Side-chain replacements in a minibinder against an Emiliania huxleyi FAS1 domain-containing protein

The target was a FAS1 domain-containing protein from Emiliania huxleyi.

Target sequence: MSIAQVACDPSLDATVGTLCAAVGASSAVADALSNSGSYTVFAPTNGAFAALDQTFLQSVLADDATVTALLQKHALGSEVPASVALTLENSAQTTLNGEDITVDGSTGSVLVTPSILGGPSTVISADVQTSNGVIHVVDKVLALAALVPPPSPPPPAAP

Starting binder sequence: MSKRERRRMNRRIIRREVRRGLRKGYSPEEIFREIMSDGLFQEMMLKKDPAAEEMLRRVIEELA

The two are predicted to dock like this:
């Protein structure tokens, strides 16, 4: 199964179903990740997508060019397994979008940072093997788009 | 999405990013350059709203 097929595997819908929908909305990314090659994809969880401003996310998903820009920042044009990623020390990696992300494995976890303004995303499930590369599941979307404000405080604690 | 709704959304997102950059200690110029060069922001905002650059400048002035 290619990266595109694995991302859309029904058994993974609860984990990366939003990513599957995004890939389907980008003709360029769907094509690239279905073909031969060696890619690394940092796949955000559904929870990671839920942490974004939802109006922003829906606007991105509705337009091929914007969803393509988003997804290409999550893909490298070479295979980087976790064993390699753990050796990297704040190393710039160029994405398919032509922009860099920073990969750091020095803490013992693989952290991926999308920009100097962004915070790190953690690889929580590494080395999902595919026919054309590797998928690493991450806990934050690799984008400048601001995370939604922290969850509202619980309702007032008055019984 | 209406132009008003898009502009409101864009302002909300930009304010959040600018605040994050200021909290990390980046200068207004560094923040401006980083956001203007971001591919997703280019596709979402700059290409779709000719006022987006000026809005970014105004937000930076307001929050810095």

All structures and binding outcomes below were computed, and none was measured.

The first design carried D38T. Binder Asp38, in the loop before helix 3, formed a salt bridge with target Lys73, touched Leu144 and lay near the like charge of Glu99. The prediction placed D38T below the incumbent, the starting sequence. Threonine kept only the Leu144 contact, and its branched shape may have suited the loop poorly.

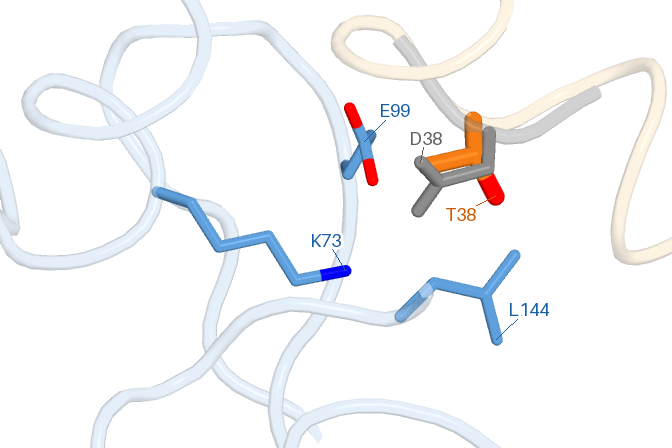
D38T beside target Lys73, Glu99 and Leu144, with the old side chain gray, the new one orange and target residues blue. Each close-up shows one of several predicted models, with close polar atoms joined by dashes; the description keeps to bonds found in a majority of the models.

L40M altered binder helix 3, where Leu40 packed against target Phe56, Val60, Thr66 and Leu70. The computed verdict was an impaired binder. Methionine reached the same residues, but helix 1 lost its contacts with target Ser59. This largely hydrophobic patch may favor the more compact, less flexible leucine.

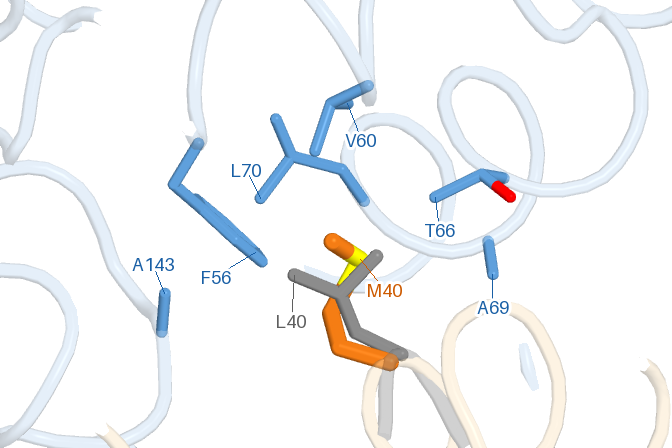
L40M with target Phe56, Val60, Thr66 and Leu70.

K48R replaced a helix 3 lysine that was paired with target Asp63. Predicted engagement of the target was essentially unchanged. Arginine preserved the salt bridge, suggesting that either positive side chain would serve, and Lys48 was retained.

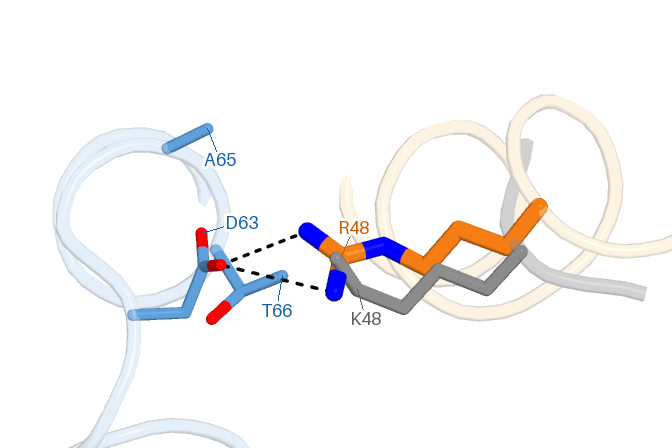
K48R with target Asp63, Ala65 and Thr66.

The next design combined R16D/E17K/I31P. In binder helix 1, Arg16 paired with target Asp53 and touched Leu147, while Glu17 lay against Leu144 and Ala145 and hydrogen-bonded to the Ala146 backbone. Binder Ile31, in helix 2, grazed target Leu117. Modelled binding worsened. The binder shifted, Asp16 found no stable partner, and Lys17 and Pro31 both met target Leu117. Charge reversal near target Asp53 and a proline within a helix were both plausible causes.

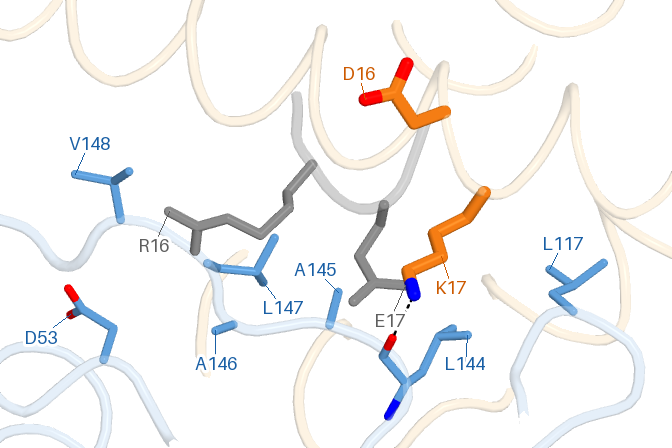
R16D and E17K with target Asp53, Leu117, Leu144 and Leu147.

D38Q returned to the binder aspartate that bridged to target Lys73 near Glu99 and Leu144. It moved predicted binding in neither direction and was not adopted. Glutamine kept the Leu144 contact without the salt bridge, so that bridge appeared dispensable, perhaps because repulsion from Glu99 disappeared with it.

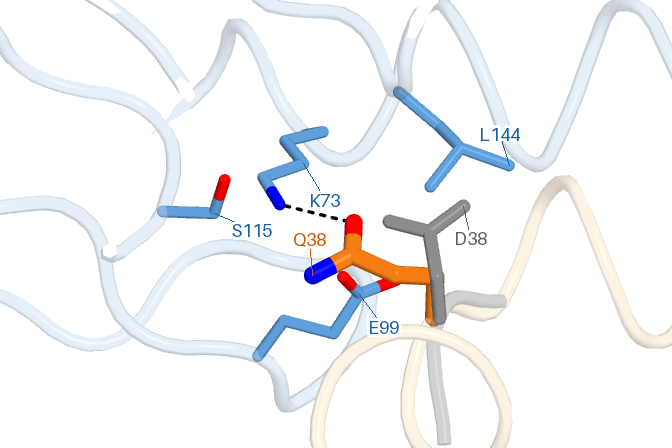
D38Q with target Lys73, Glu99 and Leu144.

E43H changed a helix 3 glutamate lying along target Ala65, Thr66 and Ala69. The calculation marked it as a likely setback. Histidine no longer reached Ala65, and binder Leu40 lost touch with target Thr66. A rigid ring may have followed this surface less well than a flexible chain.

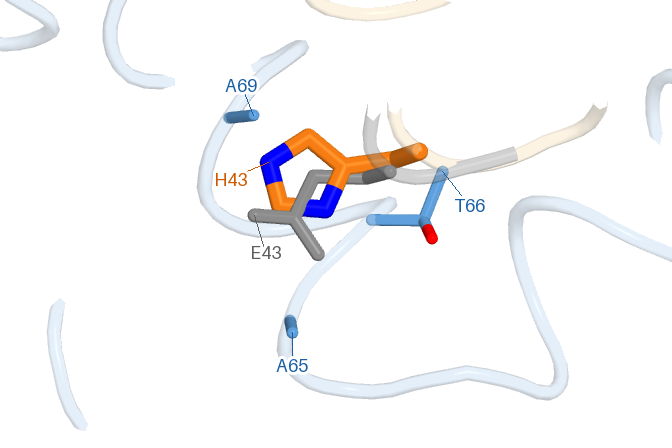
E43H with target Ala65, Thr66 and Ala69.

R16H replaced only the binder arginine that contacted target Asp53 and Leu147. The design was predicted to fall below the incumbent. Histidine packed against target Leu147 and Val148 but made no salt bridge, probably lacking both the reach and the charge.

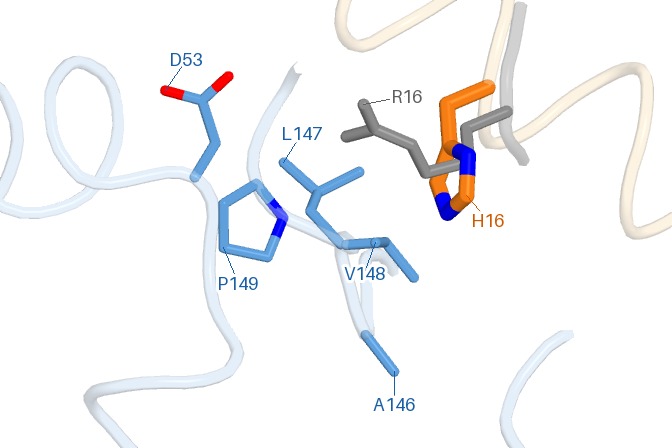
R16H with target Asp53, Leu147 and Val148.

I13L altered a helix 1 residue set against target Asp53, Phe56 and Ala145. The modelled result was a weaker binder. Leucine kept the first two partners but lost Ala145, suggesting that the position of the branch mattered even at equal volume.

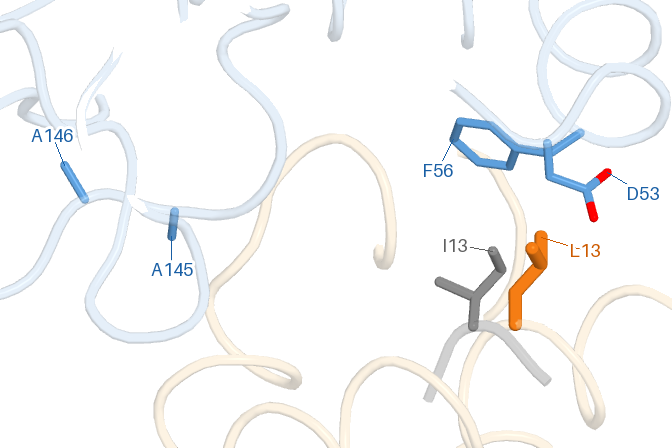
I13L with target Asp53, Phe56 and Ala145.

E17T replaced the binder glutamate that touched target Leu144 and Ala145 and bonded to the Ala146 backbone. Predicted engagement intensified, and this design became the incumbent. Threonine packed against Leu144 and Ala146 without the hydrogen bond, and binder Tyr26 gained contact with target Leu117. A small, uncharged residue probably cost less to bury against this nonpolar stretch.

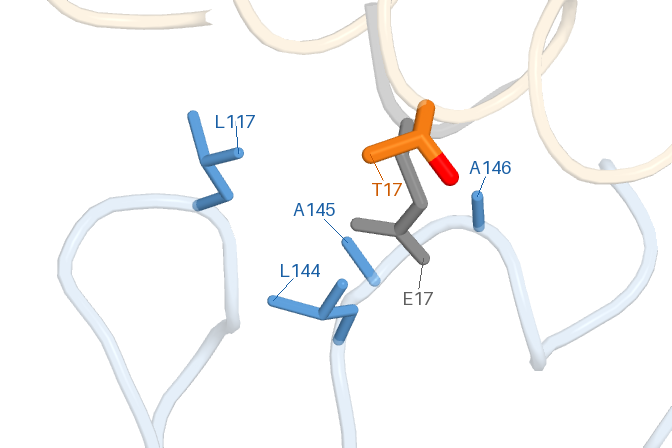
E17T with target Leu117, Leu144, Ala145 and Ala146.

R12Q/I13V/L40Y followed. In helix 1, binder Arg12 paired with target Asp53, and binder Ile13 touched Asp53 and Phe56. Binder Leu40 occupied the patch around target Phe56 and Leu70. Computed binding worsened greatly. No reliable bound arrangement emerged, so the new contacts were unknown. A lost charge, a shortened side chain and a bulky ring could each have contributed.

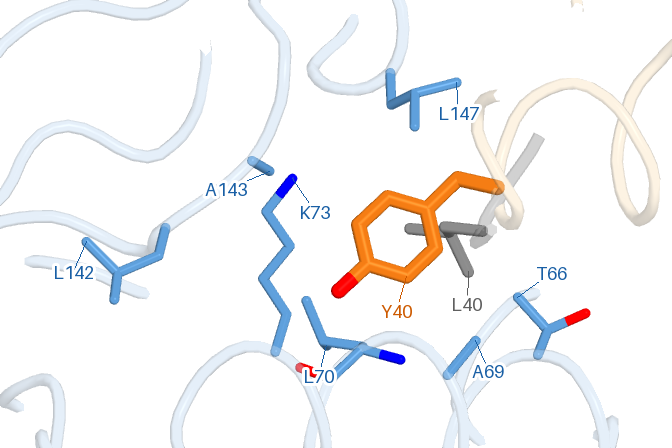
L40Y with target Thr66, Ala69, Leu70 and Lys73.

D38H put histidine in place of the binder's loop aspartate, still paired with target Lys73 beside Glu99 and Leu144. It pushed predicted binding downward. Only the Leu144 contact remained, and binder Arg16 lost its bridge to target Asp53. Because glutamine had been tolerated, the ring's shape was a likelier cause than the missing charge.

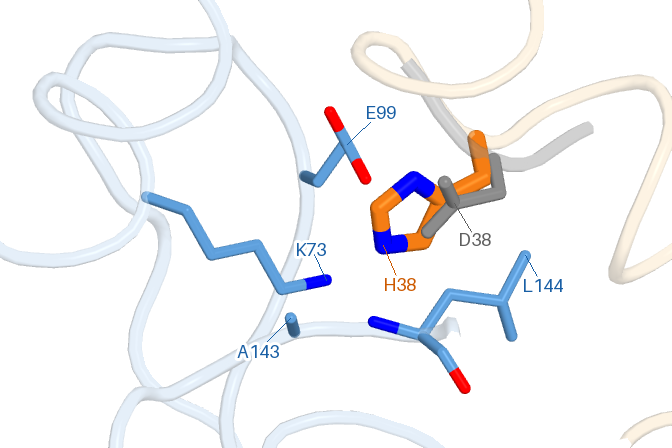
D38H with target Lys73, Glu99 and Leu144.

In M1E/R12K/I31V, the binder's terminal Met1 had brushed target Thr55 and Ser59, its Arg12 had paired with Asp53, and its Ile31 had skimmed Leu117. The combination was a predicted setback. Glu1 made no lasting contact, Val31 packed against target Leu117, and Lys12 scarcely reached target Asp53, which also lost its bridge to binder Arg16. Leaving that aspartate unpaired may explain the result, although no replacement was isolated.

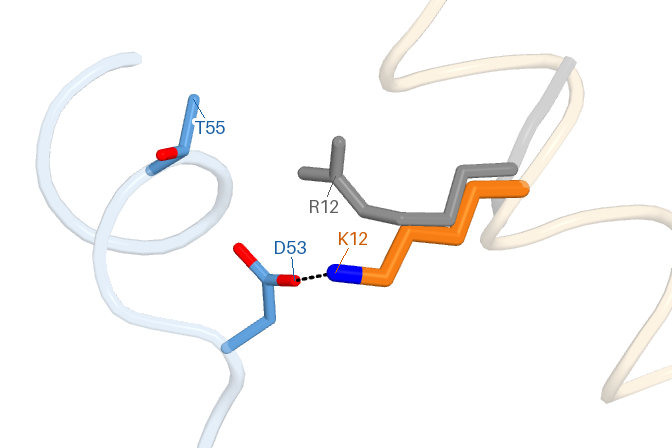
R12K with target Asp53 and Thr55.

M44A shortened a helix 3 methionine spread over target Phe56, Ser59, Val60 and Thr66. The model placed it above the incumbent, which it replaced. Alanine touched only Phe56, but binder Lys48 now packed against target Asp63 and binder Lys24 bonded to the target's Ile116 backbone. The bridge from binder Asp38 to target Lys73 disappeared. Removing bulk may have let the binder settle more favorably.

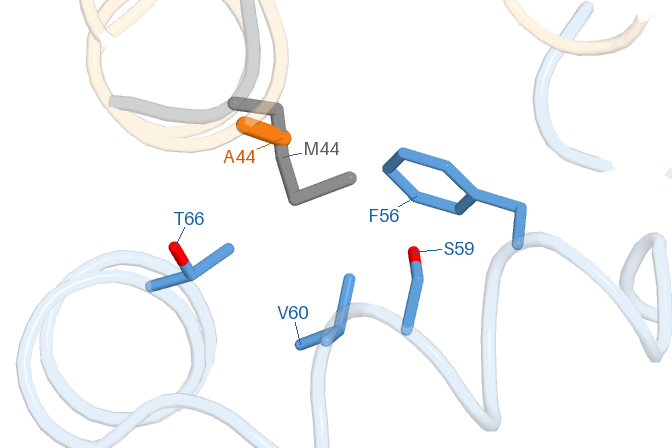
M44A with target Phe56, Ser59, Val60 and Thr66.

E34N changed a helix 2 glutamate resting on target Ile116 and Leu117. The computed verdict was an equivalent binder, and the incumbent stood. Asparagine kept both contacts, which evidently needed no negative charge.

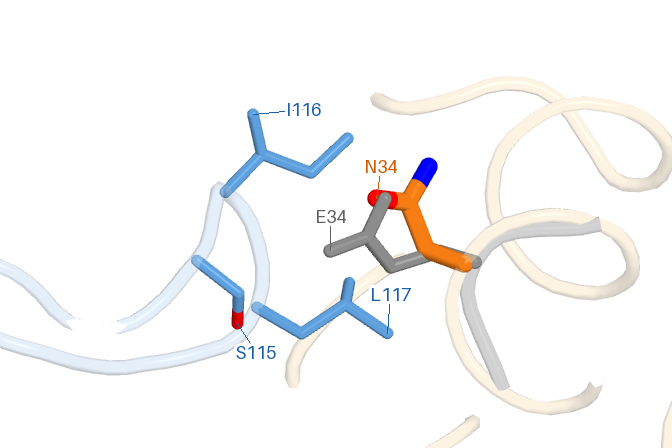
E34N with target Ser115, Ile116 and Leu117.

The next design was T17E/I35V/A44L. Binder Thr17 touched target Leu117, Leu144 and Ala146, binder Ile35 in helix 2 touched Leu117, and binder Ala44 touched Phe56. Predicted engagement waned sharply. Glu17 regained its backbone hydrogen bond and Leu44 covered the same target residues as the earlier methionine, while Val35 nearly lost target Leu117. Restoring charge at 17 and bulk at 44 probably undid the earlier gains, though the valine may have shared the blame.

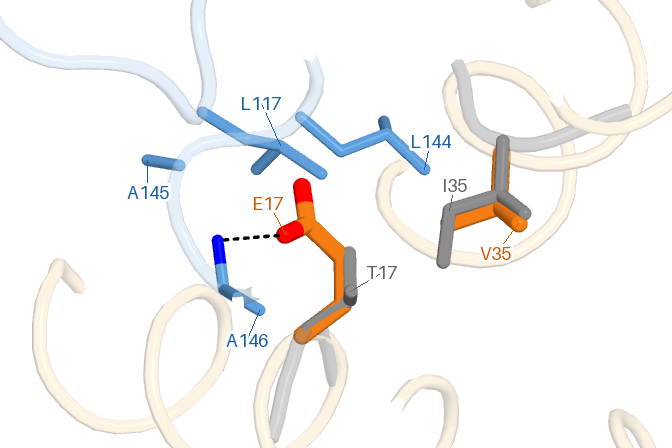
T17E and I35V with target Leu117, Leu144 and Ala146.

R20Q replaced a helix 1 arginine lying against target Ala145. Modelled binding held, and the replacement was not carried forward. Glutamine made the same contact, suggesting that charge contributed little there.

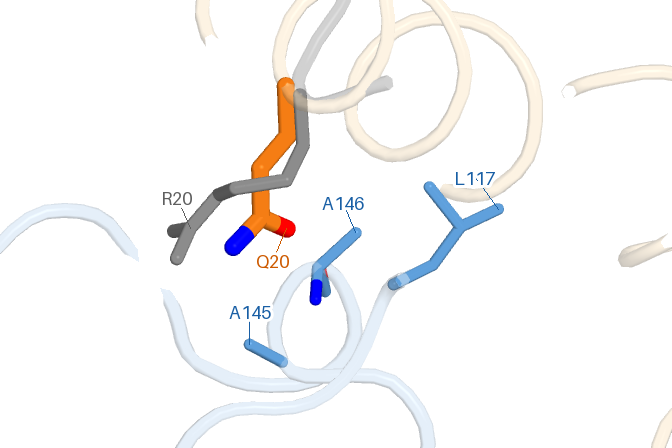
R20Q with target Leu117, Ala145 and Ala146.

M9L/E34N/I35L involved binder Met9, which lay in helix 1 against target Thr55 and Phe56, binder Glu34 on Ile116 and Leu117, and binder Ile35 on Leu117. The combination moved predicted binding upward and became the incumbent. Leu9 and Asn34 kept their predecessors' partners, while Leu35 also reached target Leu144. Binder Lys48 gained a hydrogen bond to target Thr66, and binder Arg16 lost its salt bridge. As E34N alone had been neutral, one or both leucines probably supplied the gain.

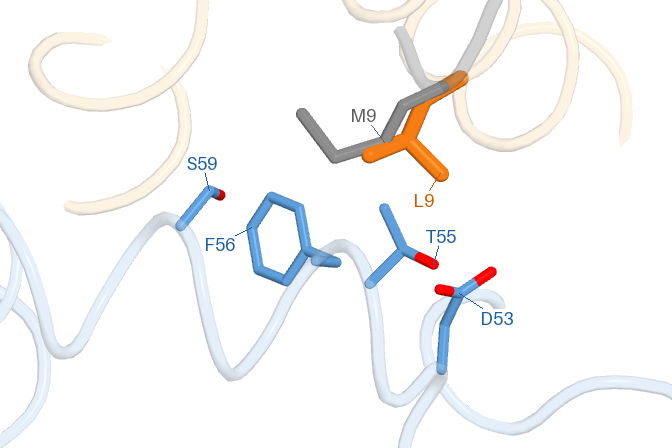
M9L with target Thr55, Phe56 and Ser59.

L35V shortened the binder leucine spanning target Leu117 and Leu144. It was predicted to be a setback and was dropped. Valine made only marginal contact with Leu117, which also parted from binder Thr17 and Ile31. The longer side chain seemed to hold this hydrophobic cluster together.

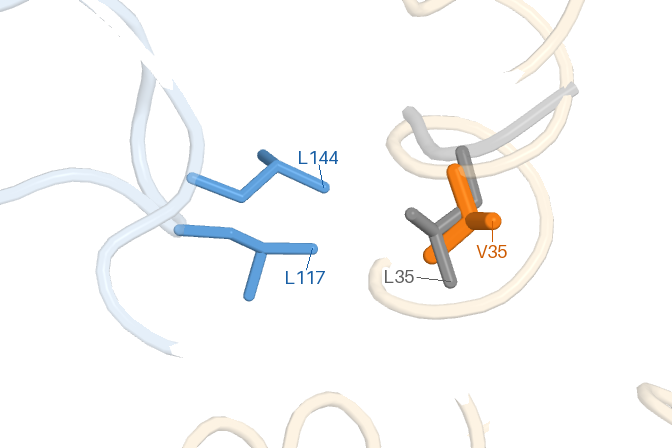
L35V with target Leu117 and Leu144.

The best design overall carried M9L/E17T/E34N/I35L/M44A. It had a confidently modelled interface and was predicted to bind far better than the starting sequence.

Final binder sequence: MSKRERRRLNRRIIRRTVRRGLRKGYSPEEIFRNLMSDGLFQEAMLKKDPAAEEMLRRVIEELA

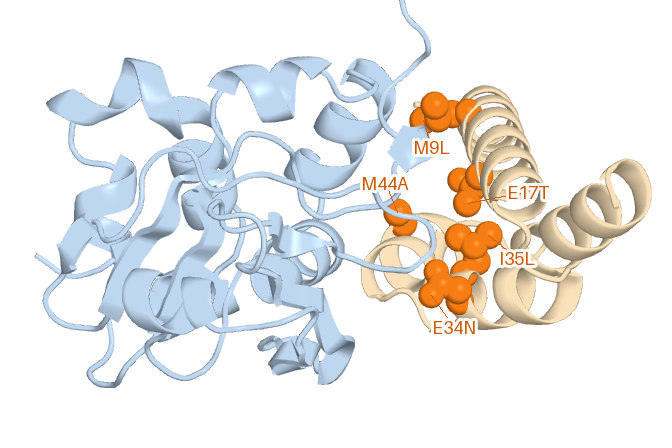
The final complex, with the target pale blue, the binder pale orange and side chains that differ from the start as orange spheres.

The predictions favored close-fitting aliphatic side chains on two hydrophobic regions of the target. Around target Phe56, Val60 and Leu70, the binder did best with isoleucine at 13, leucine at 40 and a small alanine at 44, with leucine acceptable at 9. Against target Leu117 and Leu144, it did best with a small, uncharged threonine at 17 and a leucine at 35. At the edges, the favored design paired binder Arg12 with target Asp53 and a positive residue at 48 with target Asp63. It also kept Arg16, finally lying against target Ala146, Pro149 and Pro150, and Glu43 along the target helix bearing Thr66. Charge appeared optional at binder positions 20, 34 and 38. The predictions argued against histidine at 16, 38 or 43, threonine at 38, leucine at 13, valine at 35, methionine at 40 and bulk at 44, and a side chain that touched more of the target was not necessarily favored.